User: The target is HypC, a bacterial hydrogenase maturation factor, and the binder is an antibody Fv.

Target sequence: MCLAIPGQVLDIEGDDPLTRTGRVSFAGIVKRANLAYTPEARTGDYVLVHAGFALTVLDEQEALKTLAYLAEYEPEDLN

Starting design: VH: QITLKESGPTLVKPTQTLTLTCTFSGFSLSLPGLTVSWIRQPPGKALEWLASIWVNDVKVYNPSLKSRLTVTKDTSKNQVVLTMTNMDPVDTATYYCARDDDNGFDYWGQGTLVTVSS VL: DIQMTQSPSSLSTSVGDRVTITCRASQDIDKWLAWYQQKPGKAPKLLIYDATKLQSGVASRFSGSGSGTDFTFTISSLQPEDVATYFCQQDDDTPWTFGQGTKLEIK

In silico complex, binder last:
């Protein structure tokens, strides 16, 4: 089963919605993502990232359910 | 005007737990986009990032040390606390706290040398 | 983990000379690289962020260039107060990692 891990936007660099980048936390791993395709994204939002781009801003309740589901798996002692 | 200062023990025995406090002024961790981080430097060696904490209480740890590290904050006291368990002589280093505003670590404390020896 | 390799490990040159230090990342880190100066017994000081951007209050003789895996730090005209160790650091992906440093001395 392949579920994308929702990422939480921690901070955003840049003023222009078309060139903004953010630092995104995926279960405690932080990676930068391009926010050009999600100009509505804000700090604290949950996003799905593919190929370095945030493609979707998730509903918070749905993101938290997905994260809770993934935590029930024990994929190699991830905390 | 912005300052950070590390405090805690300078000598720790192997297996003991280290607790360090970062007290800062001139900014608040209630402001979005700011982090406080812990970074150490063994004598003559490269810096090693340990942990970071954001205003929204998100915590991120160096994976190689995650099982030994805890970072917490007290925004009302302008403090961030690092706890590191099971200390070993290889953990001897200068420990820094630093601010990160997404443009890098722009302000650092003076650092505190922690020696781990029997 | 992303390894950061600096070259050279040490450098001795004269006041007024152009200094070049390189940093190579073990994978593409886009522009997410910073340069720091550290003097003995002191904390690092941020000089350059996002590979090329000069931190506020930093002298204009310092500059950075590059993207992807290869980055260069330059001092256009070395001053006596520039004697220090210089480090690169990636902030693309955790754990954030630092180069081993380049020790800069004056002949």
């Amino acid at each position: 089963m392949c579920l994308a891990i929702p990422g939480q936007v921690l901070d955003i660099e840049g003023d222009d919605p078309l060139t903004r980048t953010g630092r995104v936390s995926f279960a405690g791993i932080v990676k930068r993502a391009n926010l050009a395709y999600t100009p509505e994204a804000r700090t604290g939002d949950y996003v799905l990232v593919h190929a370095g781009f945030a493609l979707t801003v998730l509903d918070e309740q749905e993101a938290l359910k997905t994260l809770a589901y993934l935590a029930e798996y024990e994929p190699e002692d991830l905390n | 005007q912005i300052t950070l200062k590390e405090s805690g023990p300078t000598l720790v025995k192997p297996t003991q737990t280290l607790t360090l406090t970062c007290t800062f002024s001139g900014f608040s961790l209630s402001l979005p986009g700011l982090t406080v981080s812990w970074i150490r430097q063994p004598p003559g060696k490269a810096l090693e990032w340990l942990a970071s904490i954001w205003v929204n209480d998100v915590k991120v740890y160096n994976p190689s040390l995650k099982s030994r590290l805890t970072v917490t904050k007290d925004t009302s006291k302008n403090q961030v606390v690092l706890t590191m368990t099971n200390m070993d002589p290889v953990d001897t280093a200068t420990y820094y706290c630093a601010r990160d505003d997404d443009n890098g670590f722009d302000y650092w404390g003076q650092g505190t040398l922690v020696t781990v020896s029997s | 983990d992303i390894q950061m390799t600096q070259s050279p490990s040490s450098l001795s040159t004269s006041v007024g000379d152009r200094v070049t230090i390189t940093c190579r990342a073990s994978q593409d880190i886009d522009k997410w690289l910073a340069w720091y100066q550290q003097k003995p017994g002191k904390a690092p000081k941020l000089l350059i962020y996002d590979a090329t951007k000069l931190q506020s209050g930093v002298a204009s003789r310092f500059s950075g260039s590059g993207s992807g895996t290869d980055f260069t730090f330059t001092i256009s005209s070395l001053q006596p107060e520039d004697v220090a160790t210089y480090f690169c650091q990636q902030d693309d992906d955790t754990p954030w990692t630092f180069g081993q440093g380049t020790k800069l001395e004056i002949k």

Where does the antibody sit?

Reply: It is modelled against the target's strands, where hydrophobic L10, I29 and V30 lie among acidic D11 and E13 and basic R23, K31 and R32. Numbering runs sequentially along each chain, without an antibody scheme. All structures and outcomes here are computed, not measured, and may be mistaken.

User: Heavy-chain N56 grazes target Q8. Would N56→Q be expected to raise or lower binding?

Reply: Neither; predicted binding is about the same, so the starting design remains the current lead. Glutamine reaches a hydrogen bond with the backbone of target L10, but this brings no evident benefit.

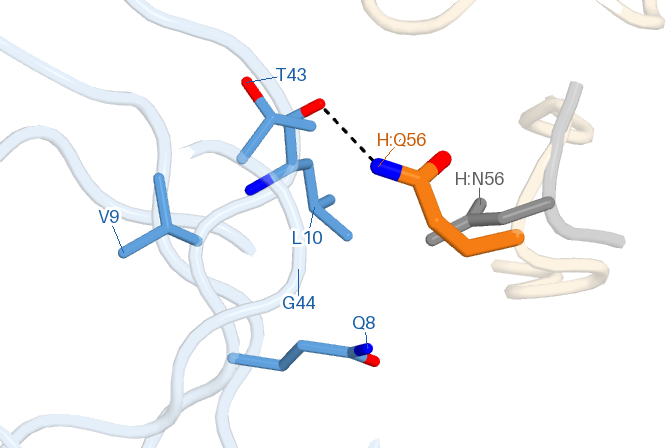
Heavy-chain N56→Q near target Q8 and L10, with the old side chain gray, the new one orange and target residues blue. Only one of the repeated predictions is pictured each time, with dashes for its possible hydrogen bonds; the description keeps to bonds found in a majority of the models.

User: Heavy-chain D102 forms salt bridges with target R23 and R32 and rests against R23 and D11, close to the negative charges of D11 and E13. How would D102→G change the interaction?

Reply: It is predicted to strengthen it, and this design becomes the current lead. Glycine gives up the salt bridges but hydrogen-bonds to target R32 through its backbone. Relief from charge repulsion probably outweighs the loss.

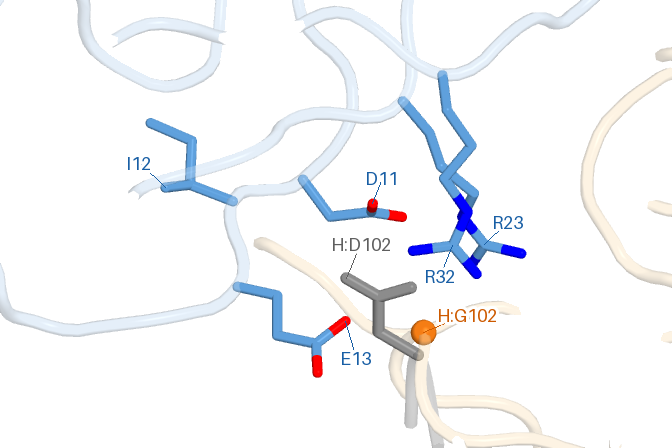
Heavy-chain D102→G among target D11, E13, R23 and R32.

User: Heavy-chain V60 lies against target V30. Summarise the binding consequence of V60→S.

Reply: Enhanced binding is predicted, and the mutation is carried forward. Serine hydrogen-bonds to the backbone of target G28, suggesting that a small polar group suits the edge of this loop better than a hydrophobic one.

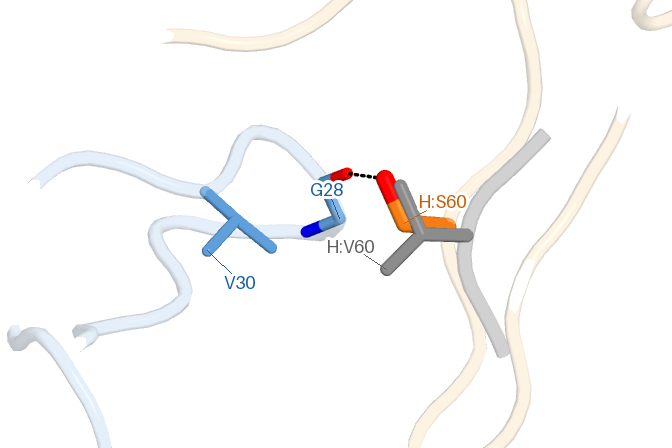
Heavy-chain V60→S beside target G28 and V30.

User: Heavy-chain D100 makes a salt bridge with target R23. Is the D100→W design a weaker or stronger partner?

Reply: Far weaker, the prediction suggests, so aspartate stays. No reliable binding pose emerges. The large indole ring may simply not fit beside target R23.

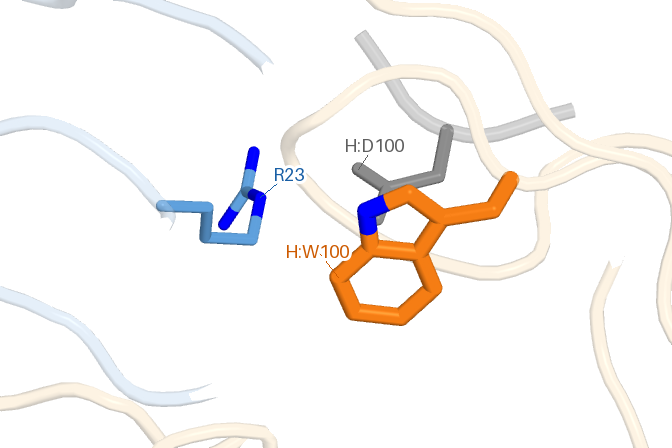
Heavy-chain D100→W with target R23.

User: Light-chain D93 contacts target K31. Is the D93→I design worse at binding than the current lead?

Reply: No, it is predicted to be better, and it takes over as the current lead. Isoleucine touches both I29 and K31 on the target, probably giving their hydrocarbon portions a more suitable neighbour. Light-chain D92 also settles against K31, with their salt bridge in place, while light-chain W96 loses contact with target V30.

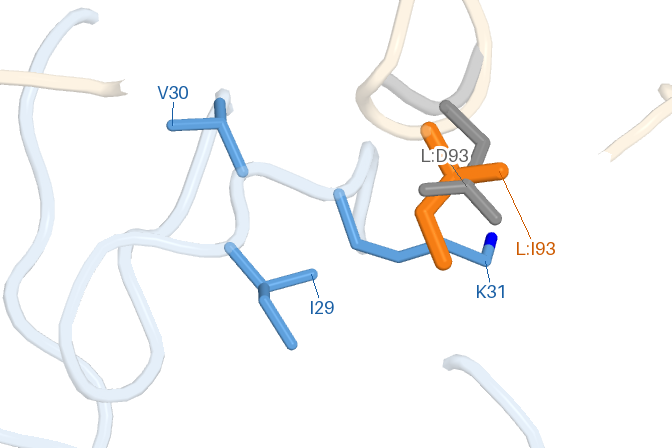
Light-chain D93→I alongside target I29, V30 and K31.

User: Heavy-chain N103 only brushes target E13. Should I expect N103→K to leave binding intact or change it?

Reply: Expect it to stay intact, with the current lead unchanged. Lysine finds no lasting contact with the target, so the nearby opposite charge apparently goes unused.

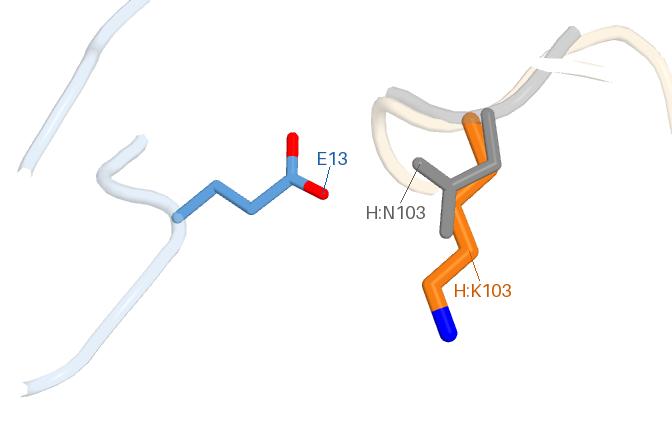
Heavy-chain N103→K with target E13.

User: Light-chain W32 lies against target T21 and R32. Would W32→D raise or lower binding relative to the current lead?

Reply: It is expected to lower it sharply, so tryptophan stays. The antibody can no longer be placed with confidence. The broad ring likely supplies packing that a small acid cannot replace, even next to an arginine.

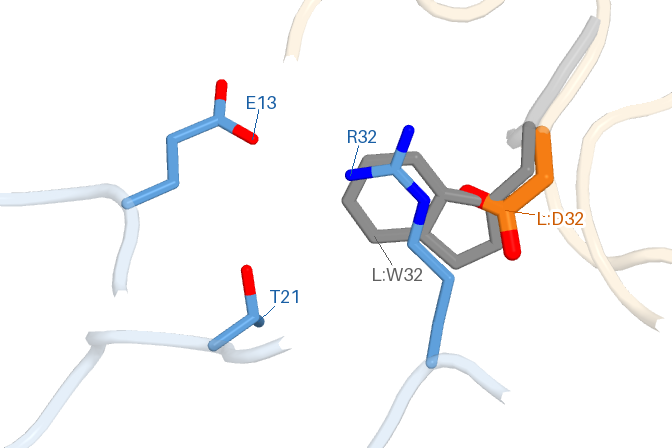
Light-chain W32→D laid onto the earlier design's pose, near target E13, T21 and R32.

User: Light-chain D92 touches target K31, forms a salt bridge with it, and shares a backbone hydrogen bond with target R32. How would D92→Y change the interaction?

Reply: In the prediction it hardly would, and the current lead stands. Tyrosine keeps the backbone bond and leans on both K31 and R32, perhaps making up for the lost salt bridge.

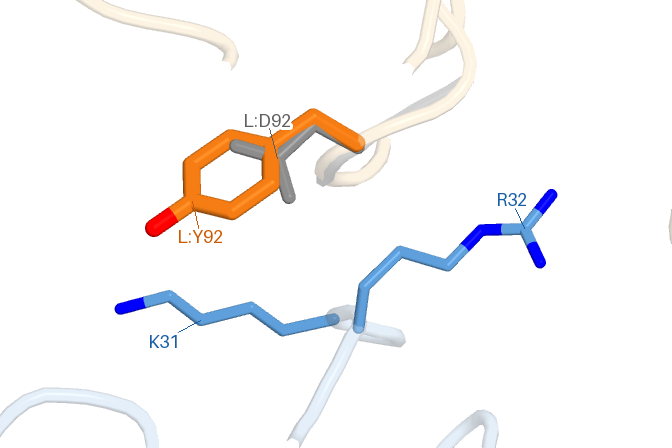
Light-chain D92→Y beside target K31 and R32.

User: Light-chain I93 sits against target I29 and K31. What is the binding consequence of I93→F?

Reply: Reduced binding is predicted, so isoleucine is retained. Phenylalanine touches the same residues, so the contacts do not explain the drop. A flat ring may fit less well than a branched chain.

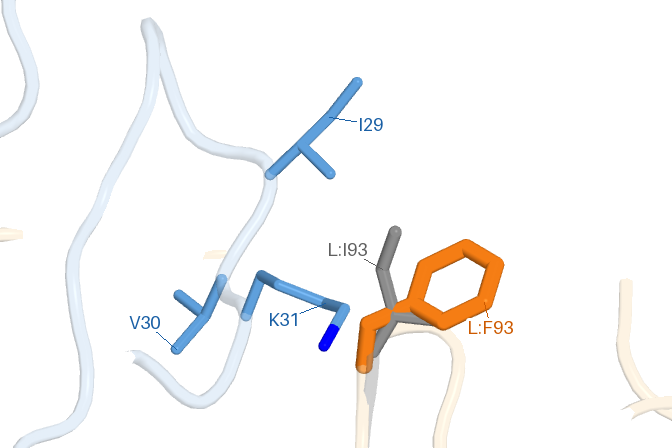
Light-chain I93→F alongside target I29, V30 and K31.

User: Light-chain T94 rests on target V30 and hydrogen-bonds to its backbone through both main chain and side chain. Does T94→F make a weaker or stronger partner?

Reply: Much weaker, as modelled, and the mutation is dropped. There is no dependable pose to inspect, but phenylalanine lacks the bonding hydroxyl and may be too bulky where the backbones meet.

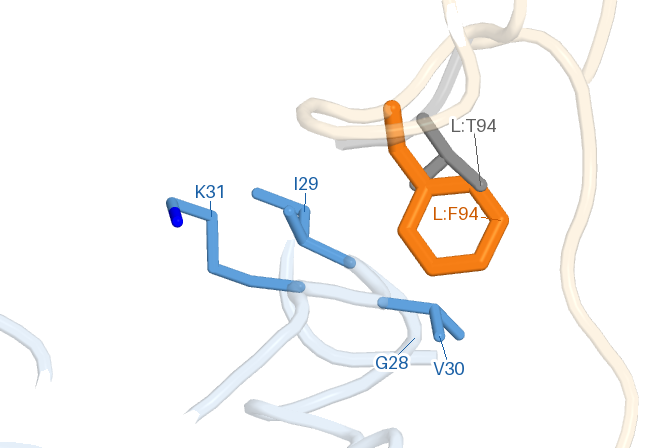
Light-chain T94→F laid onto the earlier design's pose, near target G28 through K31.

User: Heavy-chain G33 makes only glancing contact with target L10 and D11. Is G33→D worse for binding than the current lead?

Reply: No, their predicted binding is comparable, and glycine stays. Aspartate contacts target D11 and hydrogen-bonds to target T43 and the I12 backbone. Bringing two acids together may cancel those gains.

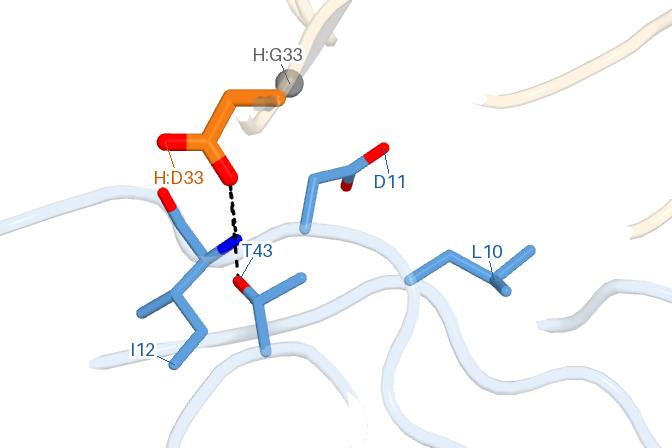
Heavy-chain G33→D among target L10, D11, I12 and T43.

User: In the current lead, heavy-chain N56 skims target Q8 and L10. Should N56→S leave binding intact or change it?

Reply: It is expected to leave it intact, and is not adopted. Serine only grazes L10. Together with the glutamine result, this suggests the position contributes little.

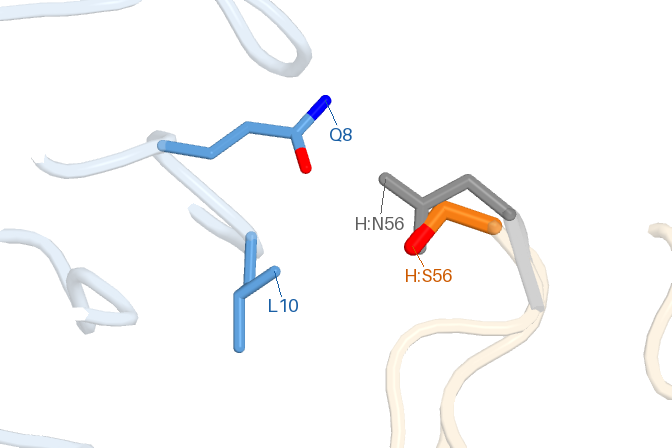
Heavy-chain N56→S near target Q8 and L10.

User: Heavy-chain D101 has slight contact with target R23. Would D101→Y raise or lower binding?

Reply: Neither, by the prediction, so the current lead holds. Tyrosine also scarcely reaches R23. The heavy-chain G33 backbone gains a hydrogen bond to R23 while heavy-chain W54 loses one to target D11, possibly an even trade.

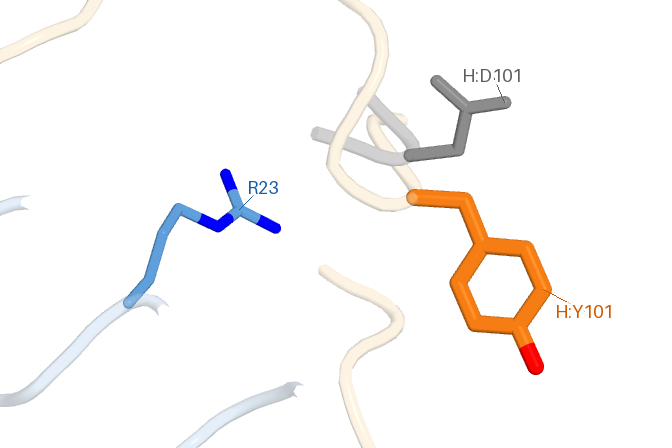
Heavy-chain D101→Y with target R23.

User: Back at light-chain T94, with its packing and hydrogen bonds to target V30, how would T94→A change the interaction?

Reply: It is predicted to weaken it greatly, so threonine stays. No convincing pose is found. Since alanine is small, crowding cannot be the whole story here; threonine's hydroxyl and branched shape probably matter.

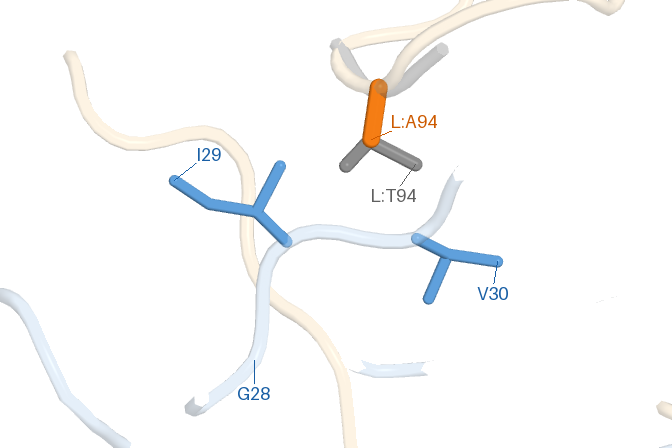
Light-chain T94→A laid onto the earlier design's pose, near target G28, I29 and V30.

User: Summarise the consequence of light-chain T94→P at that same contact with target V30.

Reply: Severely reduced binding is predicted, and the current lead is kept. Again the pose is uncertain. Proline has neither a hydroxyl nor a backbone NH, and its rigid ring likely disturbs the pairing with V30.

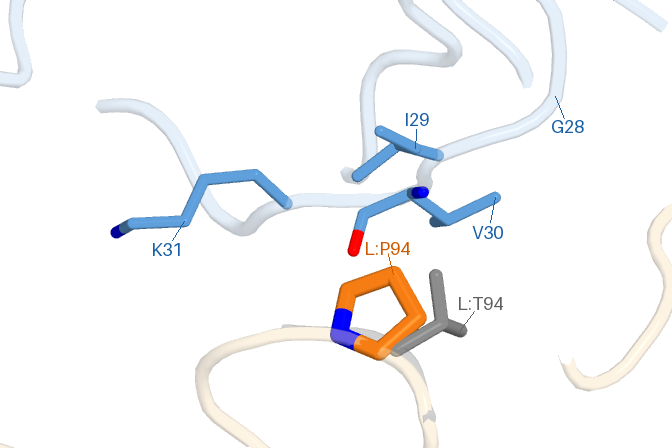
Light-chain T94→P laid onto the earlier design's pose, near target G28 through K31.

User: Heavy-chain D100 still pairs with target R23. Is the D100→P design a weaker or stronger partner?

Reply: Apparently neither, as computed, so aspartate remains. Proline hardly contacts R23, and heavy-chain W54 loses its bond to target D11. However, light-chain D91 picks up a salt bridge to R23, heavy-chain N103 hydrogen-bonds to target R32, and light-chain W96 regains target V30. The original salt bridge thus seems replaceable, which points to bulk as tryptophan's problem.

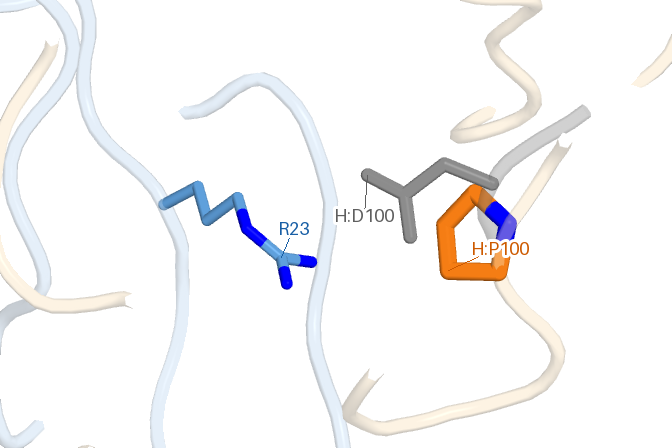
Heavy-chain D100→P with target R23.

User: Which design comes out best overall?

Reply: The one combining heavy-chain D102→G and V60→S with light-chain D93→I. It is predicted to bind far better than the start, with moderate confidence in its modelled interface.

Final design: VH: QITLKESGPTLVKPTQTLTLTCTFSGFSLSLPGLTVSWIRQPPGKALEWLASIWVNDVKSYNPSLKSRLTVTKDTSKNQVVLTMTNMDPVDTATYYCARDDGNGFDYWGQGTLVTVSS VL: DIQMTQSPSSLSTSVGDRVTITCRASQDIDKWLAWYQQKPGKAPKLLIYDATKLQSGVASRFSGSGSGTDFTFTISSLQPEDVATYFCQQDDITPWTFGQGTKLEIK

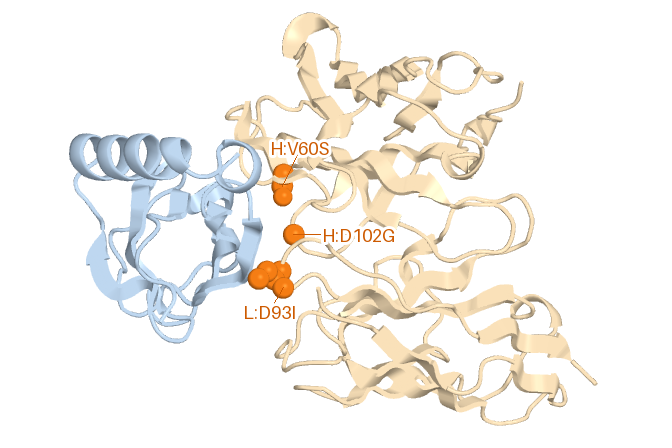
The whole final complex, with the target pale blue, the binder pale orange and side chains that differ from the start as orange spheres.

User: What does this target want from a binder?

Reply: The predictions favor a light chain that pairs with the target strand from V30 to R32. That means threonine at light-chain 94, branched hydrophobic isoleucine at 93, and a backbone bond from 92, where aspartate or tyrosine serves. Light-chain W32 supplies a broad ring against target T21 and R32, and light-chain D91 offers R32 an opposite charge.

On the heavy chain, they favor glycine at 102 near the target's acids, small polar serine at 60 beside target G28, and a compact residue at 100. Heavy-chain W54 and V58 cover target L10, though no mutation tests them.

The predictions argue against an acid at heavy-chain 102, tryptophan at heavy-chain 100, aspartate at light-chain 32, phenylalanine at light-chain 93, and replacing light-chain T94. Extra hydrogen bonds from heavy-chain 33 or 56 bring no clear predicted gain.